How does a small protein grip a surface on which greasy patches lie among charged side chains and exposed backbone? It has to cover the nonpolar parts while offering partners to the polar groups it takes away from water. That is the problem posed by this largely helical site on holo-[acyl-carrier-protein] synthase from Planctomycetota. All structures and outcomes described here are computed, and none has been measured.

The target sequence: MATLGIGTTIVECVRIANMIDRHGEQFLLRVYTGSEIDRCVESAQASQMFASRWAAKEATLKAMNCYRQQIMWTDIEVVVDRATGPSISLYGRAQQWAEMHGIETLHVSLAACRTHATAYVVATDED

The starting design, a 64-residue minibinder: MTNEEALALAQRLNRRAVETGDEDADREAMAILDALPDDELDRFIRRQAREFRERYRDEFRRRR

Predicted starting complex, target first:
Amino acid sequence: MATLGIGTTIVECVRIANMIDRHGEQFLLRVYTGSEIDRCVESAQASQMFASRWAAKEATLKAMNCYRQQIMWTDIEVVVDRATGPSISLYGRAQQWAEMHGIETLHVSLAACRTHATAYVVATDED
Amino acid sequence: MTNEEALALAQRLNRRAVETGDEDADREAMAILDALPDDELDRFIRRQAREFRERYRDEFRRRR
């Protein structure tokens, strides 16, 4: 197993809250899948949930070194399995980029507190 | 100022920031949101996101 890339992002939860207030549906439509929003609004700590997923998507772009490839953020989906924890699913152009570069797995760890959310993503050539 | 009044002001400031590029309005809106109790901010964000999720239900990407 080889590490092909690493990305980390920290973001203020209030910044994400302000983006939702300021830009509304345009921000939400461009960044989150419907399933991600449904999960975030179930939580009493919704701002942390939105912020951690935002951080995970940016960290994924860093780990894959694909910032300049016009990847849609909705093609990077944060999925939480109760048994195995958070994971990243790729679609569309993001998936095609990963396949082209031998990225087999994206490993993700999420953390948040009252003020900040962070994500750490590692791209590898195997599970 | 009540939490409801603060939220209304932040929304108005964000509308001004979008319409005019007013950086002071943007900064002030952030400060107001940052000063809210955490549960008030989260309640506000849940309400807003639910409203947009329902209003634009068919436009959001469906992934699993």

The binder's first two helices face the target around Asn18 and Arg22. Its third helix runs across target Ile20, Leu28, Val41 and Phe50, and its tail reaches toward target Thr74 and Asp75. Every change is made in the binder, and each mutant is compared with the baseline, the best design up to that point.

What happens with Arg46→His/Arg64→Ala?

Result: The mutant ranks far lower, and the prediction finds no reliable placement for it. In the baseline, Arg46 on the third helix hydrogen-bonds to the backbone of target Ser43 and rests against target Ala46, while Arg64 in the tail only grazes target Tyr91. Histidine may be too short to replace Arg46, though the two changes are not tested separately.

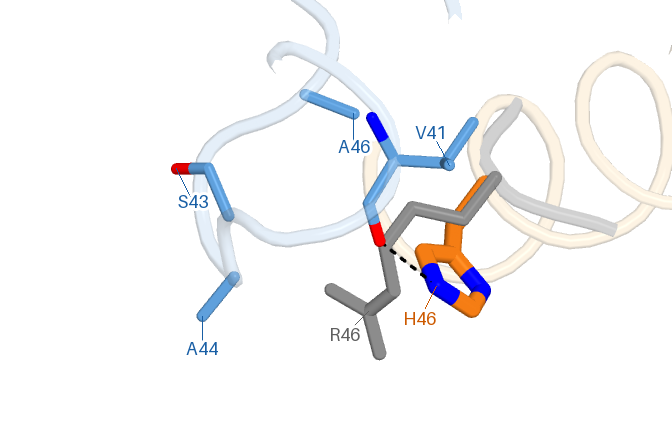
Arg46→His beside target Val41, Ser43, Ala44 and Ala46, with the old side chain in gray, the new one in orange and target residues in blue. In every panel, a dashed line is a polar contact in that particular model; only those that persist from model to model count as bonds in the text.

How does Gln11→Asn/Asn14→Ala fare in the first helix?

Result: It ranks far lower. Asn14 hydrogen-bonds to both target Asn18 and Asp21, whereas alanine merely touches target Asp21 and Arg22. Asn11 gains a hydrogen bond to target Asp21, but this apparently cannot replace an amide that links two target residues.

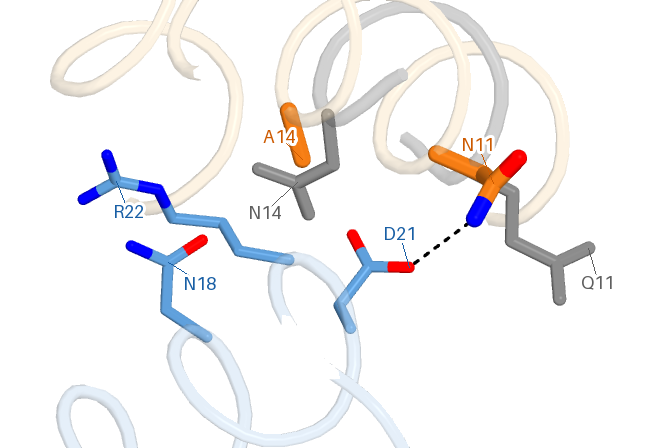
Asn14→Ala and Gln11→Asn near target Asn18, Asp21 and Arg22.

What about Arg46→Trp/Arg63→Phe?

Result: The design ranks far lower, with no dependable binding pose. Besides Arg46's backbone bond, the baseline has Arg63 in the tail forming a salt bridge with target Asp75 and a hydrogen bond to the backbone of target Thr74. Aromatic rings are probably poor substitutes for these flexible, charged donors.

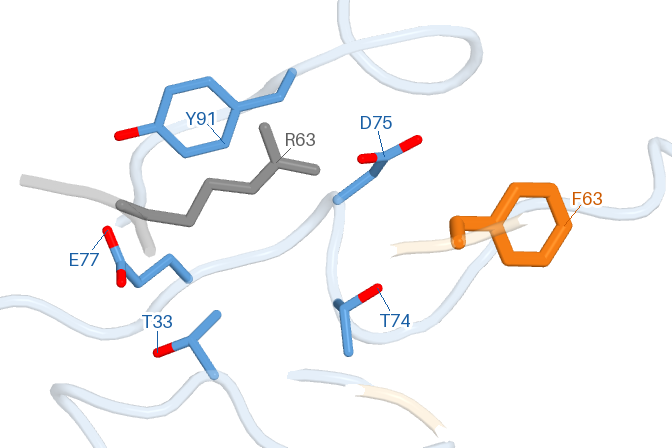
Arg63→Phe, laid onto the baseline pose, near target Thr33, Thr74, Asp75, Glu77 and Tyr91.

Where does Arg53→Tyr/Phe60→Trp place the design?

Result: Far lower in the ranking. Tyr53 still lies against the target, but lacks the third-helix arginine's salt bridge with target Asp38 and its hydrogen bond to the backbone of target Gly34. In the tail, Trp60 loses the contact that phenylalanine makes with target Leu28, and binder Arg61 loses its hold too. New polar contacts with target Glu25 do not appear to compensate.

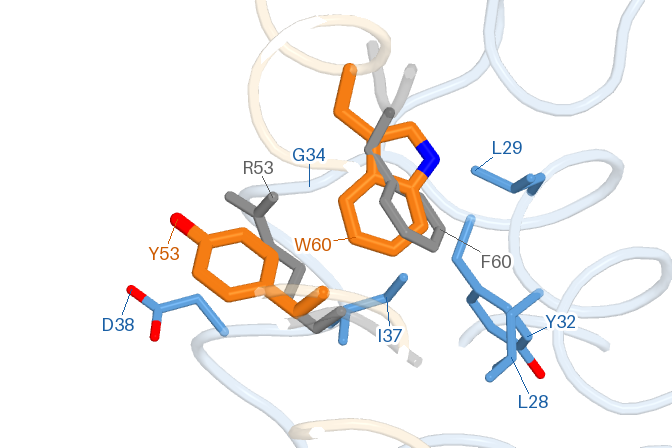
Phe60→Trp and Arg53→Tyr among target Leu28, Leu29, Gly34, Ile37 and Asp38.

What is the effect of Asp38→Phe/Tyr56→His, at opposite ends of the third helix?

Result: This mutant ranks lower. Phe38 still touches target Arg114 but cannot form the aspartate's salt bridge, a plausible cost. His56 adds a hydrogen bond to target Glu25, while binder Arg50 and Arg61 lose contacts.

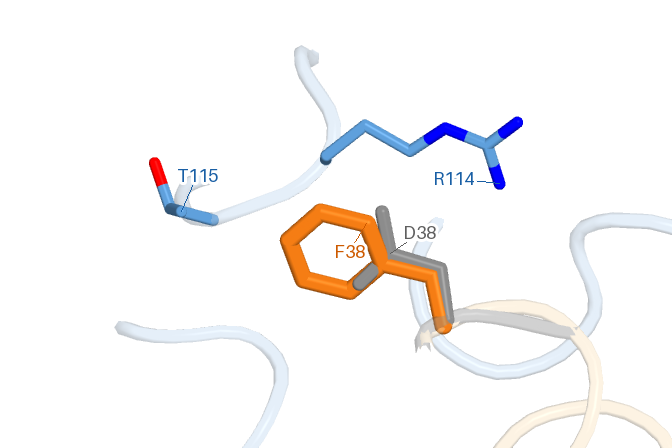
Asp38→Phe beside target Arg114 and Thr115.

How does Val18→Trp/Asp26→Ala compare?

Result: It ranks lower than the baseline. On the second helix, Asp26 hydrogen-bonds to target Asn18 and pairs with the charge of target Arg22, while alanine scarcely reaches either. On the first, Trp18 lies against target His23 in place of the valine's contact with target Arg22. Both changes thus withdraw from the same arginine, which may explain the drop.

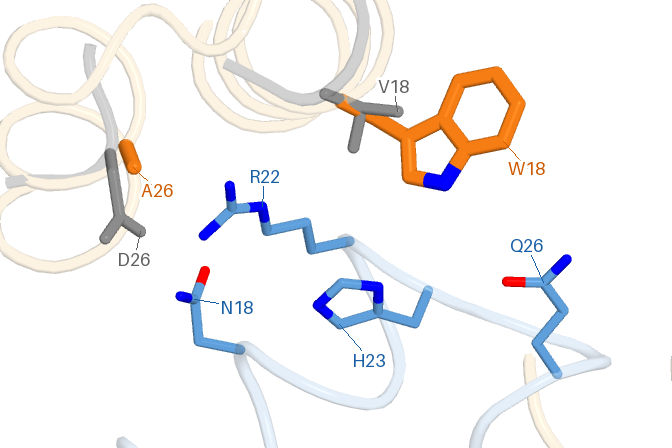
Asp26→Ala and Val18→Trp near target Asn18, Arg22, His23 and Gln26.

What follows from Asp26→Asn/Leu33→Phe in the second helix?

Result: The mutant ranks higher and becomes the baseline. Asn26 gives up the salt bridge but hydrogen-bonds to both target Asn18 and Arg22. Where Leu33 touches only target Asn18, the broader phenylalanine also covers target Val14, Ala17 and Asp21. Binder Gln11 and Asn14 gain contacts with target Asp21 as well. Wider coverage with polar pairing preserved is a likely explanation, though neither change is isolated.

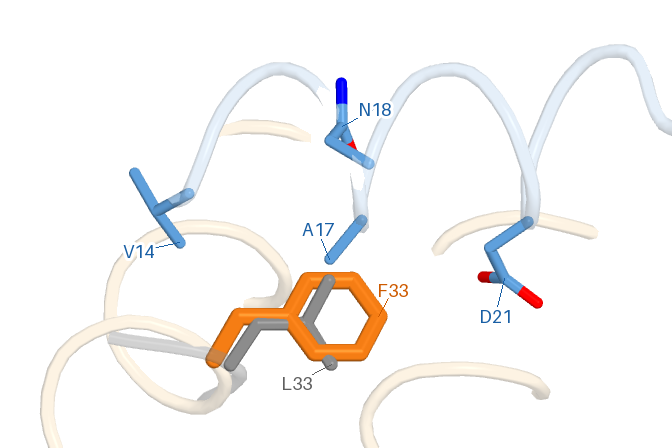
Leu33→Phe with target Val14, Ala17, Asn18 and Asp21.

On this baseline, what does Glu23→Phe/Arg50→Leu do?

Result: It ranks far lower. Leu50 on the third helix keeps the contact with target Val41, but its side chain cannot hydrogen-bond to that residue's backbone as arginine does. Glu23 on the second helix only brushes target Arg22, and phenylalanine finds no lasting partner. The lost backbone bond may matter, as may removing an acid near the target's arginine.

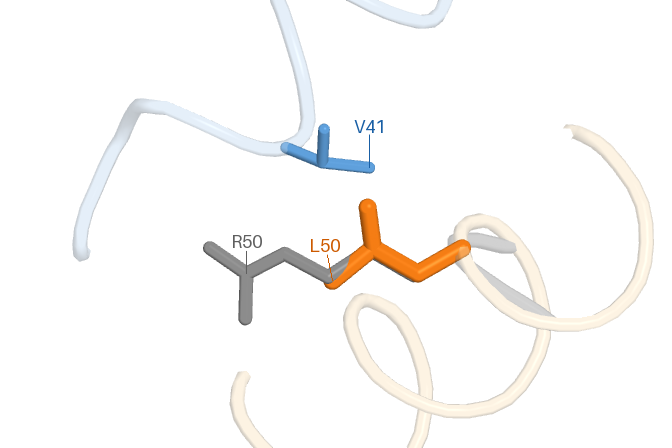
Arg50→Leu next to target Val41.

And Glu23→Asp/Tyr56→His?

Result: The pair ranks lower. The shorter Asp23 loses the glutamate's faint contact with target Arg22. His56 again hydrogen-bonds to target Glu25, while binder Arg61 again lets go of target Gly34 and Thr74. These contacts do not settle which change is responsible.

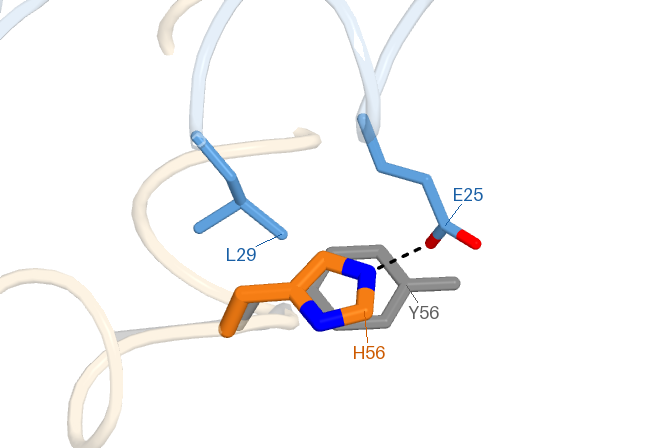
Tyr56→His near target Glu25 and Leu29.

How does the tail respond to Phe60→Asn/Arg61→His?

Result: The design ranks lower. Phe60 covers a nonpolar patch made of target Leu28, Leu29, Gly34 and Ile37, and Arg61 makes a backbone-to-backbone hydrogen bond with target Gly34 while touching target Thr74. Neither replacement stays in contact. A small polar amide is presumably ill suited to covering leucines and isoleucine.

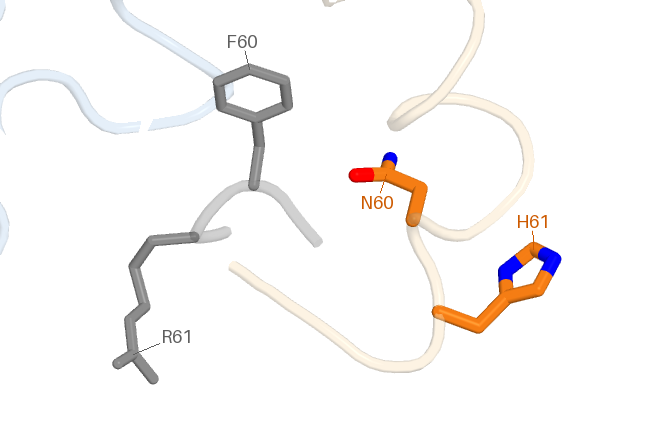
Phe60→Asn and Arg61→His, with the old binder laid onto the new pose and no target residue near enough to draw.

What comes of Asp34→Phe/Asp42→Phe?

Result: This mutant ranks far lower and has no trustworthy placement. Asp34 on the second helix hardly meets target Val14, but Asp42 on the third sits against target Ala44 and Gln45, hydrogen-bonding to target Ser47 and to the backbone of target Ala46 and Ser47. Phenylalanine cannot make those bonds, so position 42 is the likelier cause.

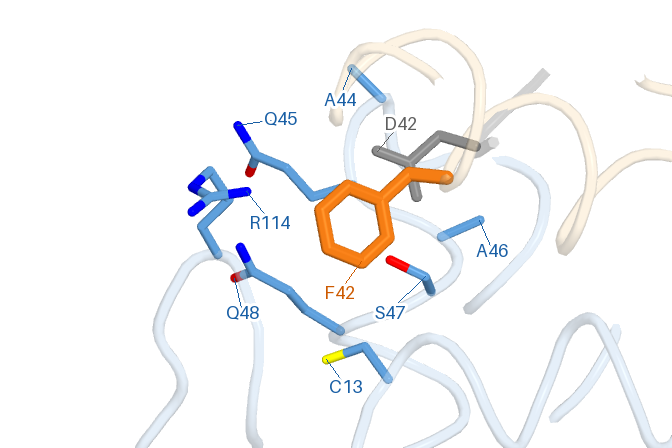
Asp42→Phe, laid onto the baseline pose, near target Ala44, Gln45, Ala46, Ser47 and Arg114.

What if the changes are Asp42→Asn/Arg46→Asp?

Result: The ranking is again far lower, without a reliable pose. Asparagine keeps the size of Asp42 but drops its charge and turns an acceptor into a donor, which may suit the target's backbone NH groups less well. Aspartate at 46 cannot donate the arginine's hydrogen bond to the backbone of target Ser43. Either loss could be enough.

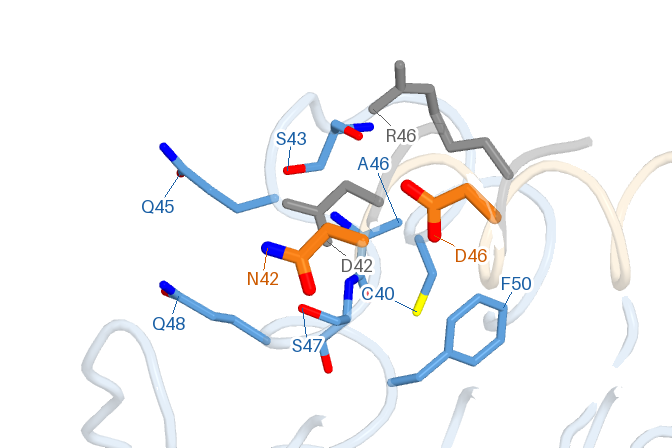
Asp42→Asn and Arg46→Asp, laid onto the baseline pose, near target Ser43, Gln45, Ala46 and Ser47.

How does Asp42→Tyr/Arg50→Ile turn out?

Result: It too ranks far lower, and its position on the target is uncertain. Tyrosine's hydroxyl is unlikely to reproduce the compact carboxylate's bonds around target Ser47, and isoleucine has no side-chain donor for the backbone of target Val41.

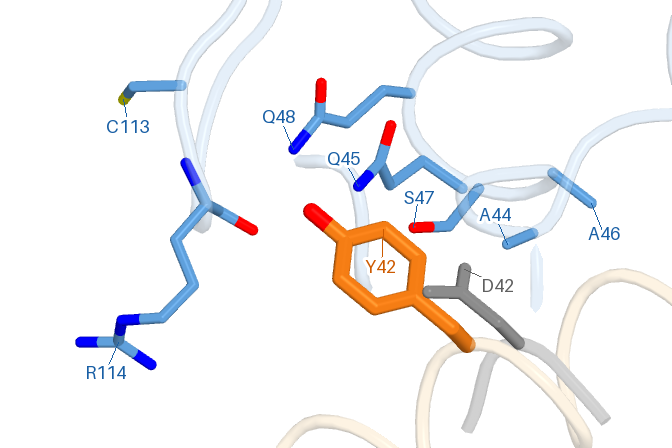
Asp42→Tyr, laid onto the baseline pose, near target Ala44, Gln45, Ala46, Ser47 and Arg114.

What does Glu4→Ala/Met30→Ile bring?

Result: The mutant ranks higher, and both changes are carried forward. On the second helix, Met30 touches only target Asn18 in the baseline, while the branched Ile30 also meets target Val14. Position 4 on the first helix has no steady target contact in either form. The added nonpolar packing is the visible candidate for the gain, although an indirect effect of Ala4 is possible. Binder Gln11 and Asn14 lose their recently gained contacts with target Asp21.

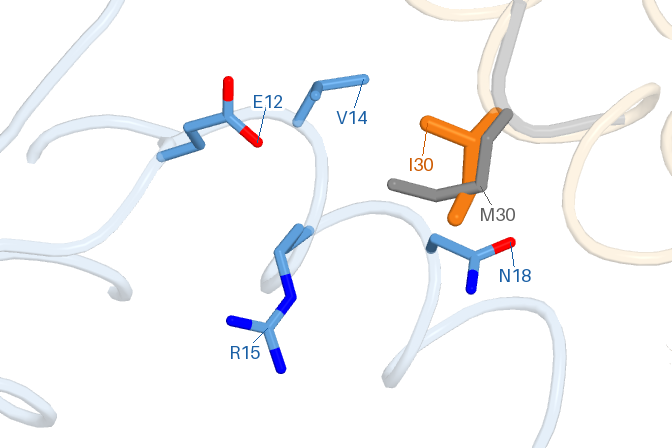
Met30→Ile with target Glu12, Val14, Arg15 and Asn18.

Where does Phe33→Leu/Ala49→Val stand against this baseline?

Result: It ranks lower. Restoring Leu33 gives up the ring's contact with target Asp21. On the third helix, Val49 reaches target Leu28 and Val41 as well as the target Phe50 that alanine touches, but binder Arg50 and Arg53 lose their hydrogen bonds to the target backbone. The extra bulk may push the helix outward, so added packing need not improve predicted binding.

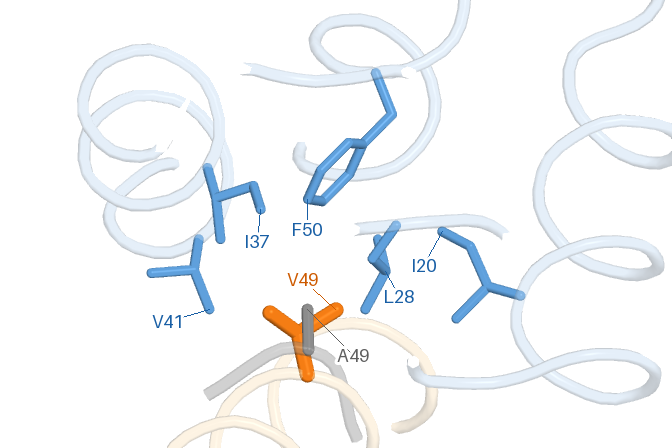
Ala49→Val among target Ile20, Leu28, Ile37, Val41 and Phe50.

What happens to the third helix with Phe52→His/Tyr56→His?

Result: The mutant ranks about level, and the baseline is kept. His52 preserves the phenylalanine's packing on target Gly24, Glu25 and Leu28 and adds a hydrogen bond to target Glu25, which His56 still touches. Binder Arg61 gains a salt bridge with target Asp75. This partly polar surface seems to accept either kind of ring, so His56 alone may not account for the earlier drops.

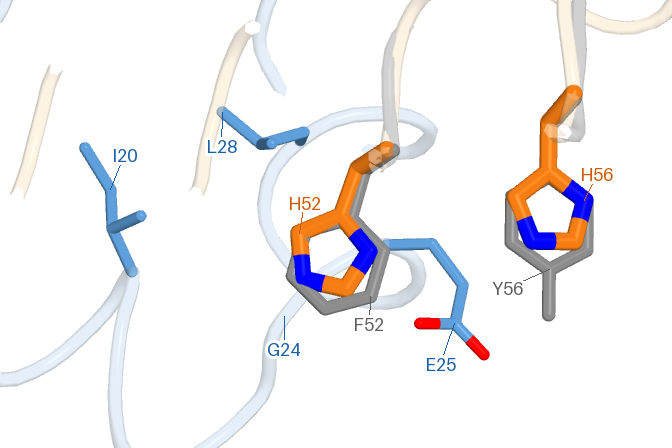
Phe52→His and Tyr56→His near target Ile20, Gly24, Glu25 and Leu28.

What is the outcome of Asn14→Ser/Leu41→Ser?

Result: The design ranks far lower, with no convincing pose. Serine is probably too short to span target Asn18 and Asp21 as Asn14 does, and too small and polar to replace third-helix Leu41 against target Ala17.

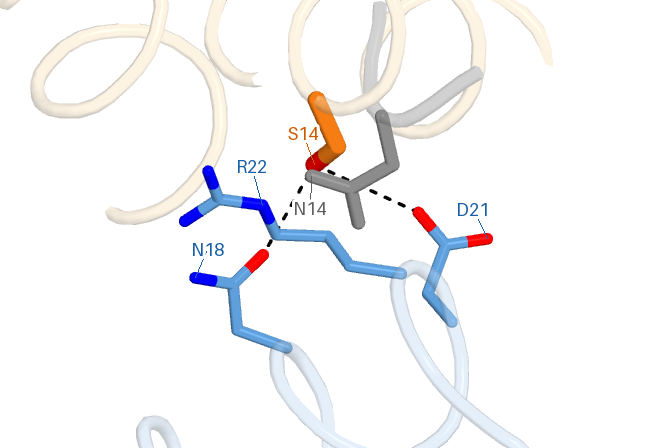
Asn14→Ser near target Asn18, Asp21 and Arg22.

The best design overall carries Glu4→Ala/Asp26→Asn/Met30→Ile/Leu33→Phe. It ranks far higher than the starting design, and its interface is predicted with confidence.

Its sequence: MTNAEALALAQRLNRRAVETGDEDANREAIAIFDALPDDELDRFIRRQAREFRERYRDEFRRRR

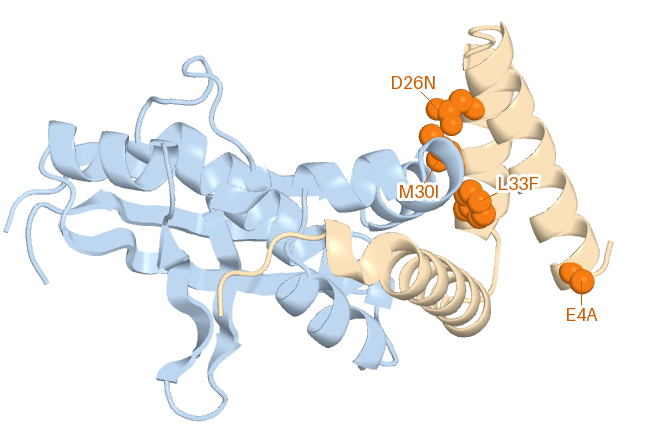
The whole final complex, with the target in pale blue, the binder in pale orange and the side chains that differ from the start as orange spheres.

What, then, does this target want from a binder? Since the changes come in pairs, each position's role is an inference. Around target Val14, Ala17 and Asn18, the predictions favor ample nonpolar cover from binder Ile30, Phe33 and Leu41. Beside these they favor amides at 14 and 26, bonding to target Asn18, Asp21 and Arg22, and a glutamate at 23, which forms a salt bridge with target Arg22 in the final model.

Along the third helix, they favor Asp42 at target Ser47, and Arg46, Arg50 and Arg53 as long donors to the target backbone. Binder Asp38 pairs with target Arg114, and binder Arg53 with target Asp38. Binder Ile45 and a small Ala49 cover target Phe50, while positions 52 and 56 tolerate histidines as well as their original rings. In the tail, Phe60 suits the patch around target Leu28 and Ile37, and Arg61 and Arg63 hold on near target Thr74 and Asp75.

The predictions weigh against swapping those acids and backbone-bonding arginines for aromatic or greasy residues, shrinking the side chains at 14 and 26, and adding bulk where it may displace neighboring hydrogen bonds.